Q: A phenylalanine, the only aromatic residue at the site, sits on a strand of the target, an alkylmercury lyase from Intrasporangiaceae. A nanobody is modelled against it, and these are the starting sequences.

Target: MNVELLVIPQCPGLDEAARLLRTALNDIGLAQTPFTVEVIDTDERARSRGFAGSPAFVVDGVDLFASAEAAGSMACRVYSTPDGLRNVPAVRDLRQALKEQAAKAAGSDRGHPRSHRPRGV

Nanobody: QVQLVESGGGLVQAGGSLRLSCAASGSISNLNKWGWYRQAPGKQRELVAVIPNGIDPEYADSVEGRSTISSDNAKNTVYLQLSSLKPEDTAVYYCNALMPLHREGGVYIRYWGQGTQVTVSS

A model of the two together, with the target as the first chain:
Amino acid sequence: MNVELLVIPQCPGLDEAARLLRTALNDIGLAQTPFTVEVIDTDERARSRGFAGSPAFVVDGVDLFASAEAAGSMACRVYSTPDGLRNVPAVRDLRQALKEQAAKAAGSDRGHPRSHRPRGV
Amino acid sequence: QVQLVESGGGLVQAGGSLRLSCAASGSISNLNKWGWYRQAPGKQRELVAVIPNGIDPEYADSVEGRSTISSDNAKNTVYLQLSSLKPEDTAVYYCNALMPLHREGGVYIRYWGQGTQVTVSS
């Protein structure tokens, strides 16, 4: 599972986005999963990454909050949350998106066995 | 802030060799997982070589057997030696490296160089 946080230079939301991503990964049992901050500093790199704006949360090359809009430019991004438009998503939405993407990866490679279970083995 | 700058590119005849260098400057702490990538016109950027822990380099199939990646920690520099060059090796070559964002680990920032052009003539 390759986890990335994409930002523009001097993104004002970087610190908050990084904390949120660490928290969300910890909350879903992935406390040992590292992630990488990628700075998108040209429009050409934004286009090649399908970058939809800063900050973006990307797992295995997939933007967790993908939109049909505005891919390929160095732009700020807003997220719709219960508290209105914000620089980062709500943590519950990030947790859910991470869980869904992790489940897709497991389903295509190797799933967790459903009947995990006798205790103590 | 960290800047990576590539050098050593240029025009080379097919069958020739060259050595690329990438030096880091700025507020450097612990750069590792050095890599070289390349991008030909109209193509996506692709991996050429990576040295994940200062040892055990990995190479793309297209350059296996004719390239060598190495790093010099004292100079914060990574090198790529290319030999038996082919016209297909024509591209802009980019280096990158990771630096820990915090002492605790688990979050890294990736820095990219601006690129150096390599052109292989037949």

How do the two meet, with each chain numbered sequentially?

A: Every structure here, like every gain, loss or tie, is a computational estimate. The binder's CDR3, from G106 to R110, runs along target F35 to V37 and pairs with it through backbone hydrogen bonds. Framework W112 hydrogen-bonds to target E38. Each variant is compared with the working design, the best one so far.

Q: Binder Y108 rests against target P34 and bonds to the backbone of F35 and V37, while binder I109 lies against that valine. Evaluate the effect of Y108H with I109Y on affinity.

A: Predicted affinity drops sharply. No reliable pose emerges. A smaller, more polar ring at 108 or a bulkier one at 109 may upset the strand pairing, but the effects cannot be separated.

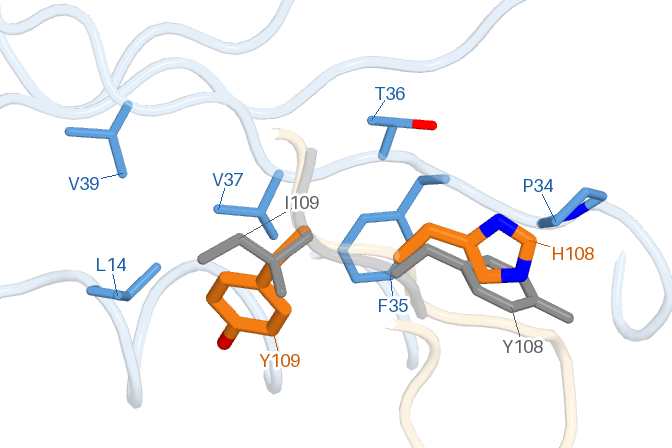
Y108H and I109Y near target P34, F35 and V37, with old side chains gray, new ones orange and target residues blue. Each close-up shows one of several predicted models, with close polar atoms joined by dashes; the description keeps to bonds found in a majority of the models.

Q: Binder R110 makes a backbone bond to target V37 and a salt bridge to E38. Classify R110G with Y108V, which removes the ring beside target P34, as enhancing, reducing or neutral.

A: Strongly affinity-reducing, by prediction. The complex has no convincing arrangement. Glycine strips away a charge and makes the backbone more flexible, which plausibly loosens the strand, though the lost ring may also matter.

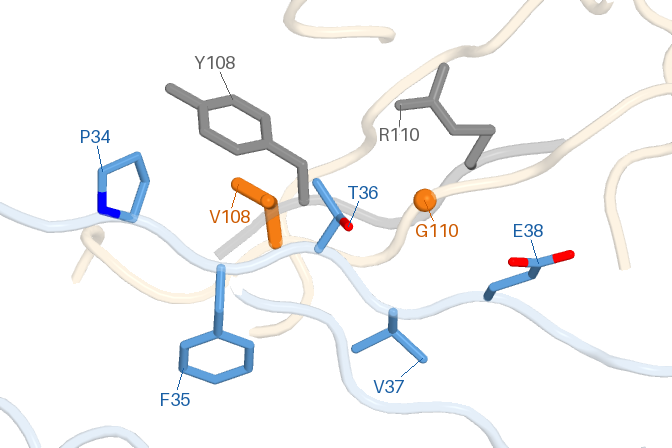
Y108V and R110G beside target P34 to E38.

Q: How does I109F alone, replacing the isoleucine against target V37, stack up against the working design?

A: Far behind it in predicted binding. The nanobody finds no dependable placement. Phenylalanine is still hydrophobic, so shape is the likely problem: an aromatic ring seems to fit poorly here.

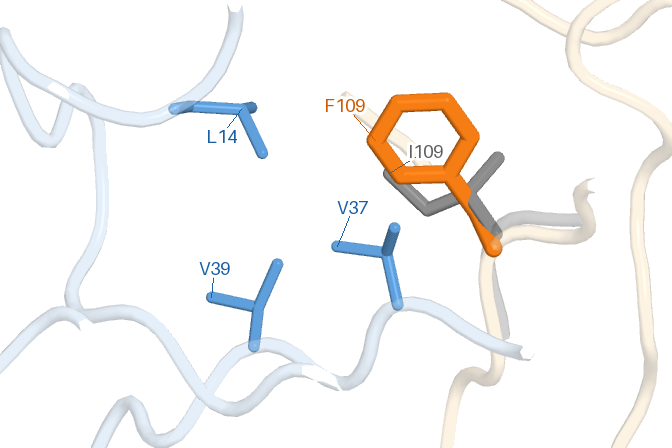
I109F among target L14, V37 and V39.

Q: Does R110W, replacing the partner of target E38, strengthen the binder's hold?

A: No, modelled binding gets much weaker. The pose becomes uncertain. A broad, neutral ring is probably a poor substitute for a flexible, positive chain beside a glutamate.

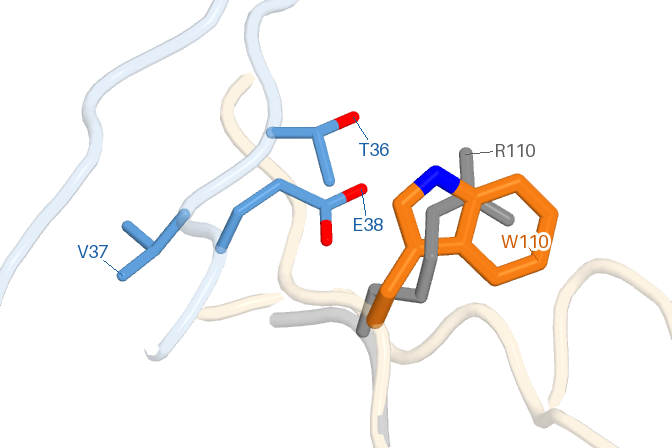
R110W, laid onto the earlier pose, near target T36, V37 and E38.

Q: Binder G105, in CDR3, has no steady contact with the target. What is the effect of G105P?

A: Computed affinity increases, and this becomes the working design. The proline only grazes target R22, but the pose shifts: binder H102 now touches and hydrogen-bonds to target D15, while binder Y108 leaves P34. Proline restricts the backbone, so it may help by shaping the loop just ahead of the paired strand.

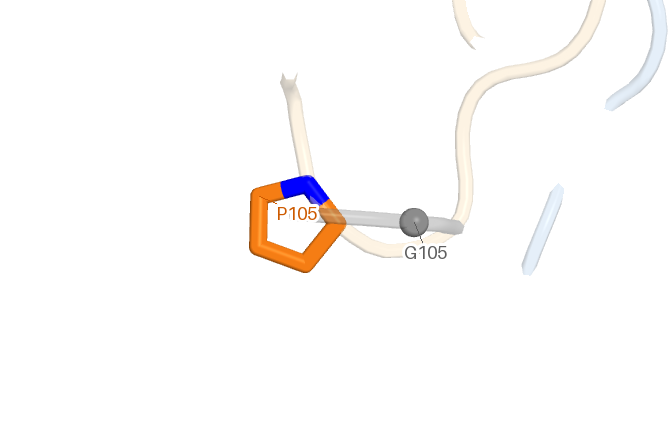
G105P, with no target residue close enough to be drawn.

Q: How would you classify R110P, at the residue bonded to the backbone of target V37 and the side chain of E38?

A: As strongly affinity-reducing in the prediction. No trustworthy pose remains. Proline lacks a backbone NH and suits a paired strand poorly, so what helps at a loop position probably disrupts this one.

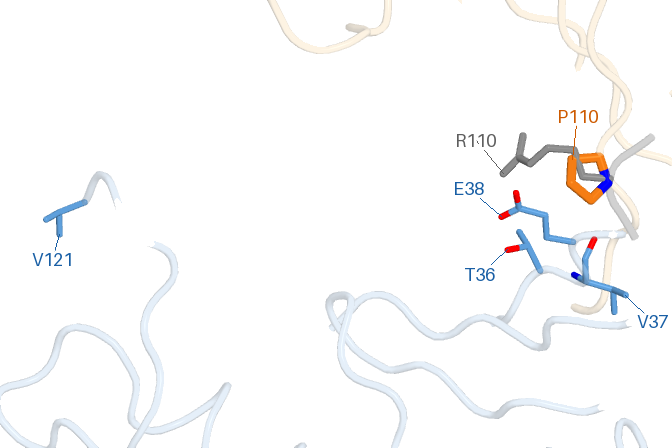
R110P near target T36, V37, E38 and V121.

Q: Binder P105 brushes target R22, and binder R110 still pairs with target E38. Where does P105I with R110G stand?

A: Far behind the working design, as computed. The binder has no settled position. Both the proline's restraint and the arginine's charge are gone, and either loss could be responsible.

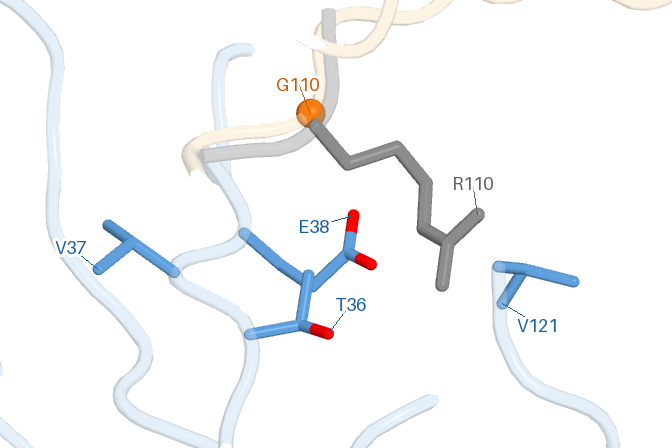
R110G near target T36, V37, E38 and V121.

Q: In CDR3, L101 lightly touches target A18 and V37, and E104 grazes target R22. Does L101H with E104L tighten the hold?

A: Yes, predicted binding strengthens, and both substitutions are carried forward. In a shifted pose, binder H101 hydrogen-bonds to target D15, which binder H102 releases. Binder L104 nestles against target A18 and R19. This helix appears to welcome a polar partner for its aspartate and a hydrophobic one for its alanine and the arginine's stem, though neither substitution is tested alone.

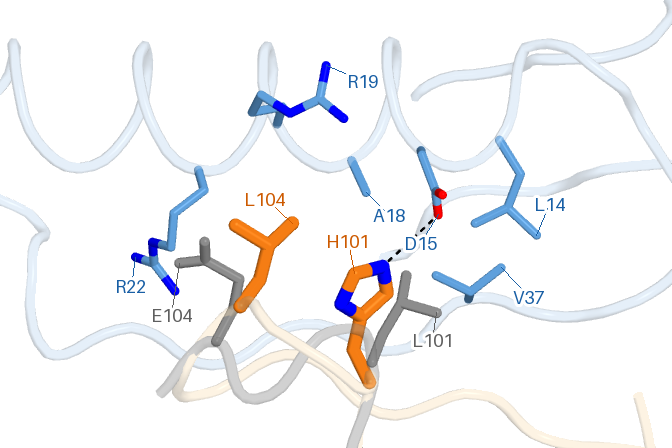
L101H and E104L facing target D15, A18, R19 and R22.

Q: Evaluate H101E with L104V, replacing those partners of target D15, A18 and R19.

A: Expected affinity falls steeply. No credible pose is found. Glutamate would face a like charge at target D15, and valine may be too short to reach the helix.

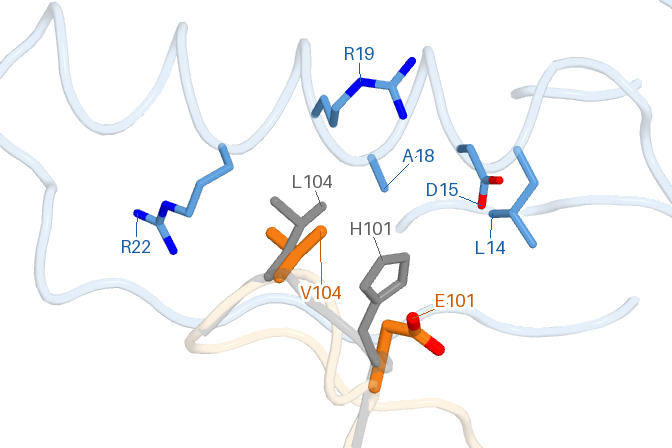
H101E and L104V near target D15, A18, R19 and R22.

Q: Binder G106 bonds to the backbone of target F35, and binder R110 engages target V37 and E38. Which class does G106R with R110I fall into?

A: Strongly affinity-reducing, according to the model. The placement is unresolved. Arginine may crowd a spot suited to glycine, while isoleucine removes the positive charge at 110.

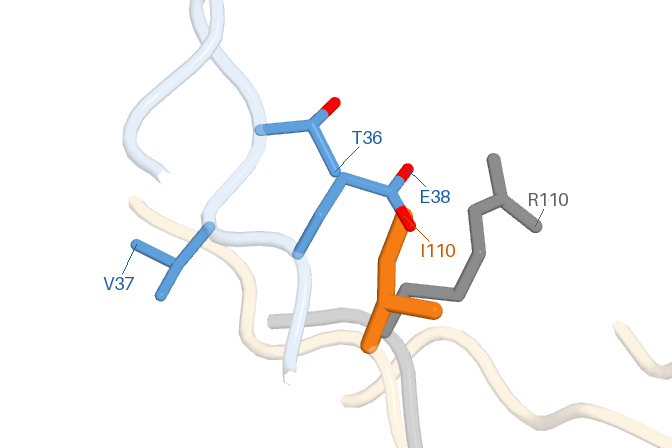
R110I, laid onto the earlier pose, beside target T36, V37 and E38.

Q: Binder L98, early in CDR3, makes only slight contact with target T36. How does L98G compare?

A: It is predicted to fall far behind. The pose is no longer reliable. So light a contact does not explain this; the leucine may support the loop's own shape.

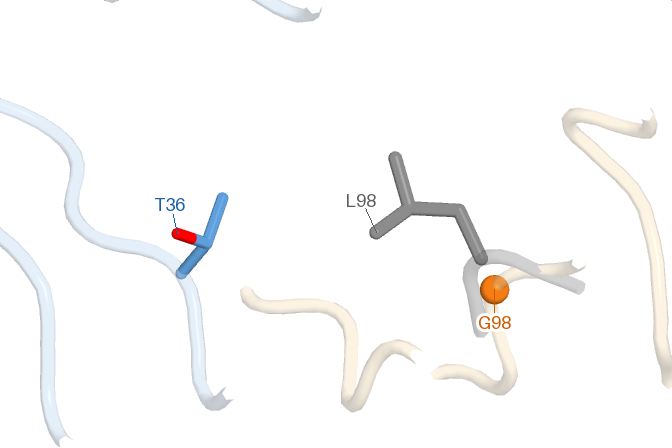
L98G beside target T36.

Q: Binder L104 lies against target A18 and R19, and binder I109 against target V37. Does L104I with I109N strengthen binding?

A: No, it is computed to get much weaker. The pose shifts, with binder I104 keeping the helix contacts and adding target R22, and binder Y108 regaining P34. However, binder N109 hardly reaches target V37, and binder H101 loses its bond to D15. A polar amide in place of hydrophobic cover is a plausible cause, though it is not isolated.

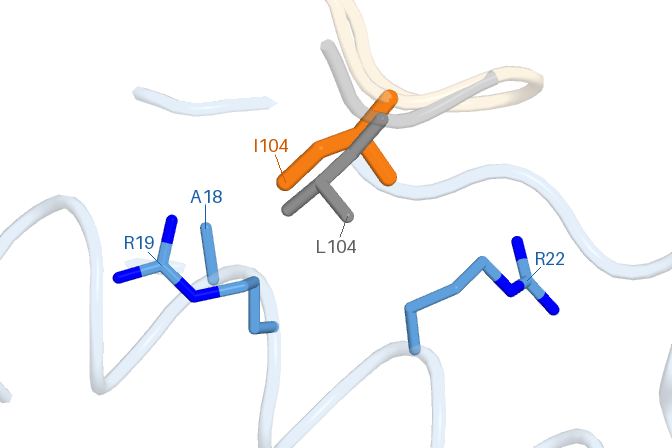
L104I against target A18, R19 and R22.

Q: Binder R103, in CDR3, sits near the like charge of target R19, and binder R110 has its salt bridge to E38. What do R103T and R110K do together?

A: Predicted affinity increases, and the pair joins the working design. Binder T103 has no steady contact, so the likely repulsion is gone. Binder K110 keeps the backbone bond to target V37 but drops the salt bridge, which therefore seems dispensable. The pose shifts toward the target's C-terminal tail: framework Y37 hydrogen-bonds to the backbone of target V121, and framework L47 meets target P118 and G120. Neither substitution can take sole credit.

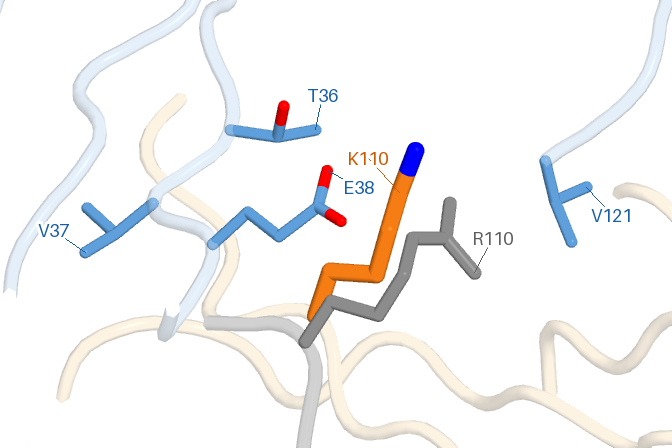
R110K near target T36, V37, E38 and V121.

Q: Binder Y108 pairs with the backbone of target F35 and V37, and binder I109 covers that valine. Classify Y108T with I109V.

A: Strongly affinity-reducing, as modelled. Those contacts survive, and binder T108 adds a hydrogen bond to target T36. In the shifted pose, binder H102 reaches target D15, and binder K110 and Y111 reach target V39. But binder Y37 and L47 lose the tail, which may outweigh the additions.

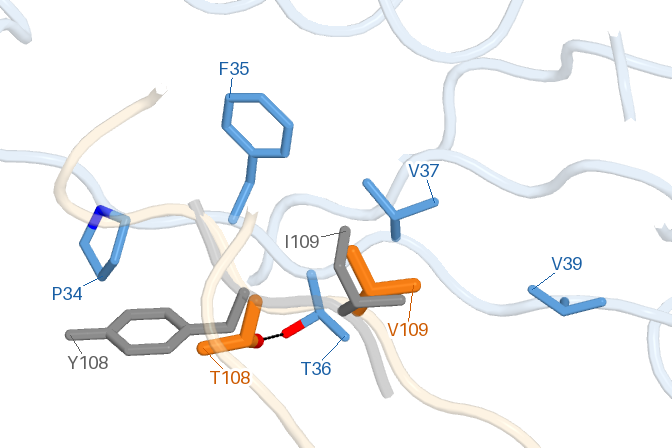
Y108T and I109V along target P34 to V37 and V39.

Q: Binder L98 now touches target T36 and V121, and binder V107 rests against target F35. How does L98I with V107I stack up?

A: Far behind in the prediction. No clear pose emerges. Both substitutions preserve hydrophobicity, so altered branching at 98 or extra bulk at 107 may spoil a close fit.

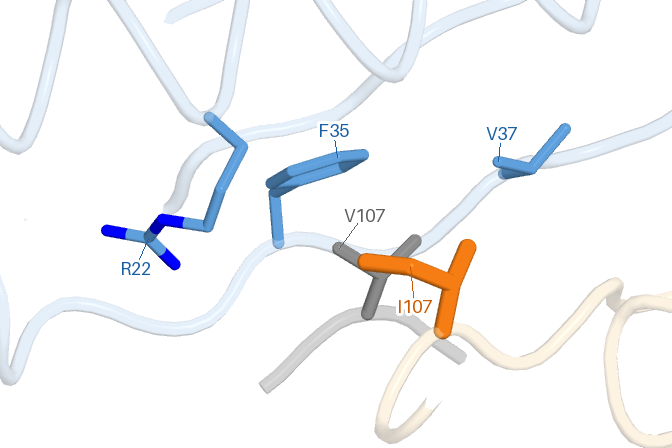
V107I near target R22, F35 and V37.

Q: Binder V50, in CDR2, contacts target G120 and V121. Does V50I strengthen the hold when combined with L98E, at the leucine against target T36 and V121?

A: No, expected binding gets weaker. Binder I50 has no steady contact, and binder E98 only skims target T36. As the pose shifts, binder H102 bonds to target D15, but binder Y37 and L47 release the tail. A negative charge at 98 probably suits the target's terminal valine poorly, though the larger residue at 50 may contribute.

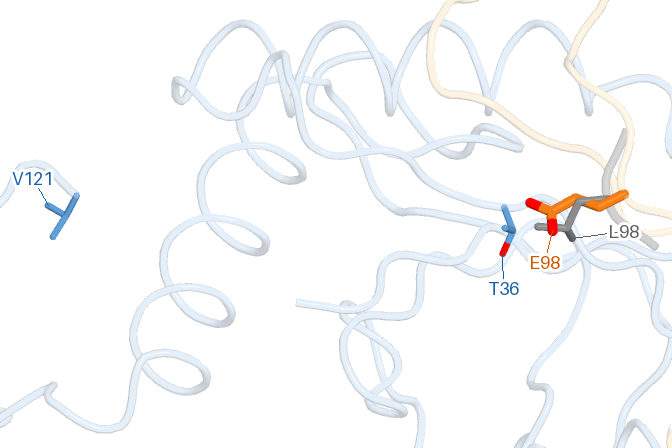
L98E near target T36 and V121.

Q: In CDR2, E58 lies against target P118 and Y59 brushes it. Evaluate E58L with Y59W.

A: Computed affinity decreases. Neither new side chain holds a steady contact, the pose moves, and binder Y37 and L47 again lose the tail. Extra hydrophobic character here does not appear to secure it.

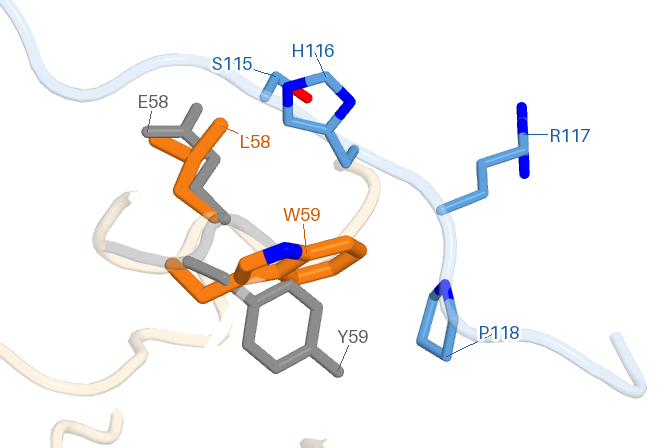
E58L and Y59W near target S115 to P118, with the old binder laid onto the new pose.

Q: How would you classify E58L, at that contact with target P118, combined with Y108N, in the strand paired with target F35 and V37?

A: Strongly affinity-reducing, by prediction. Binder N108 keeps the backbone bonds, but binder L58 has no steady partner. The shifted pose brings binder Q1, H102 and K110 to target Q10, D15 and V39, respectively, while binder L47 and N96 lose the tail. Strand pairing alone appears insufficient.

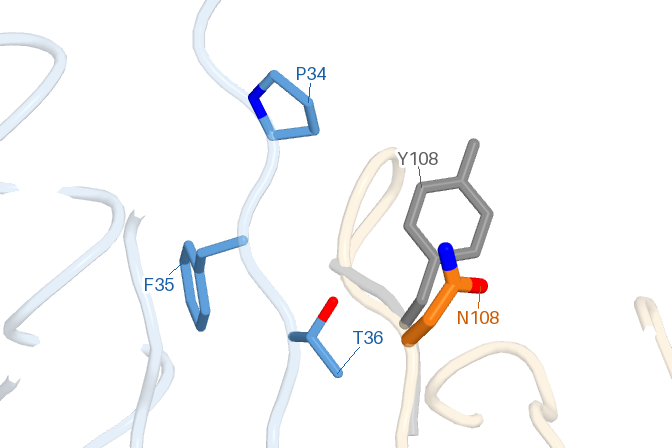
Y108N beside target P34, F35 and T36.

Q: Which design comes out best overall?

A: The one carrying L101H, R103T, E104L, G105P and R110K. Its predicted binding is far better than the starting design's, and its interface is modelled with confidence.

Final nanobody: QVQLVESGGGLVQAGGSLRLSCAASGSISNLNKWGWYRQAPGKQRELVAVIPNGIDPEYADSVEGRSTISSDNAKNTVYLQLSSLKPEDTAVYYCNALMPHHTLPGVYIKYWGQGTQVTVSS

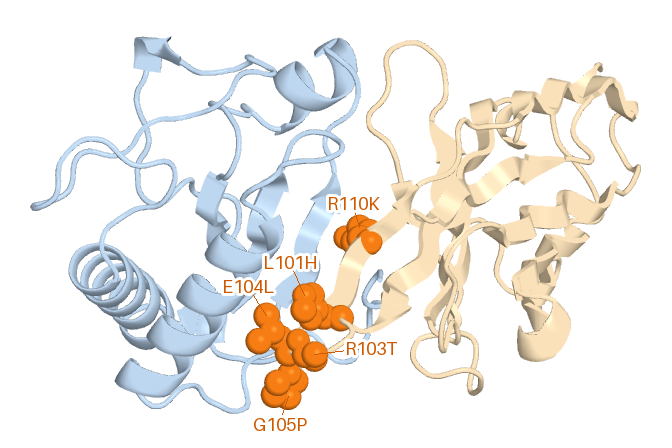
The final complex, with the target pale blue, the binder pale orange and the side chains that differ from the start as orange spheres.

Q: What does this target want from a binder?

A: The predictions favor a strand paired with target F35 and V37 through binder G106, Y108 and K110, with V107 and I109 supplying compact hydrophobic cover and W112 bonding to target E38. Position 110 does best with a long, positive side chain, even without a salt bridge.

At the target's helix, they favor binder H101 as a polar partner for D15, L104 against A18 and R19, a neutral residue at 103, and P105, whose backbone bonds to target R22. The target's tail, from P118 to V121, is held by hydrogen bonds from binder Y37 and N96 and by contacts with binder L47, V50, E58 and L98.

They disfavor aromatic rings at binder 109, uncharged residues at 110 and glycine at 98. Replacing Y108 or placing glutamate at 98 or 101 also fares poorly, though only in combinations, as does trading the tail for new contacts elsewhere.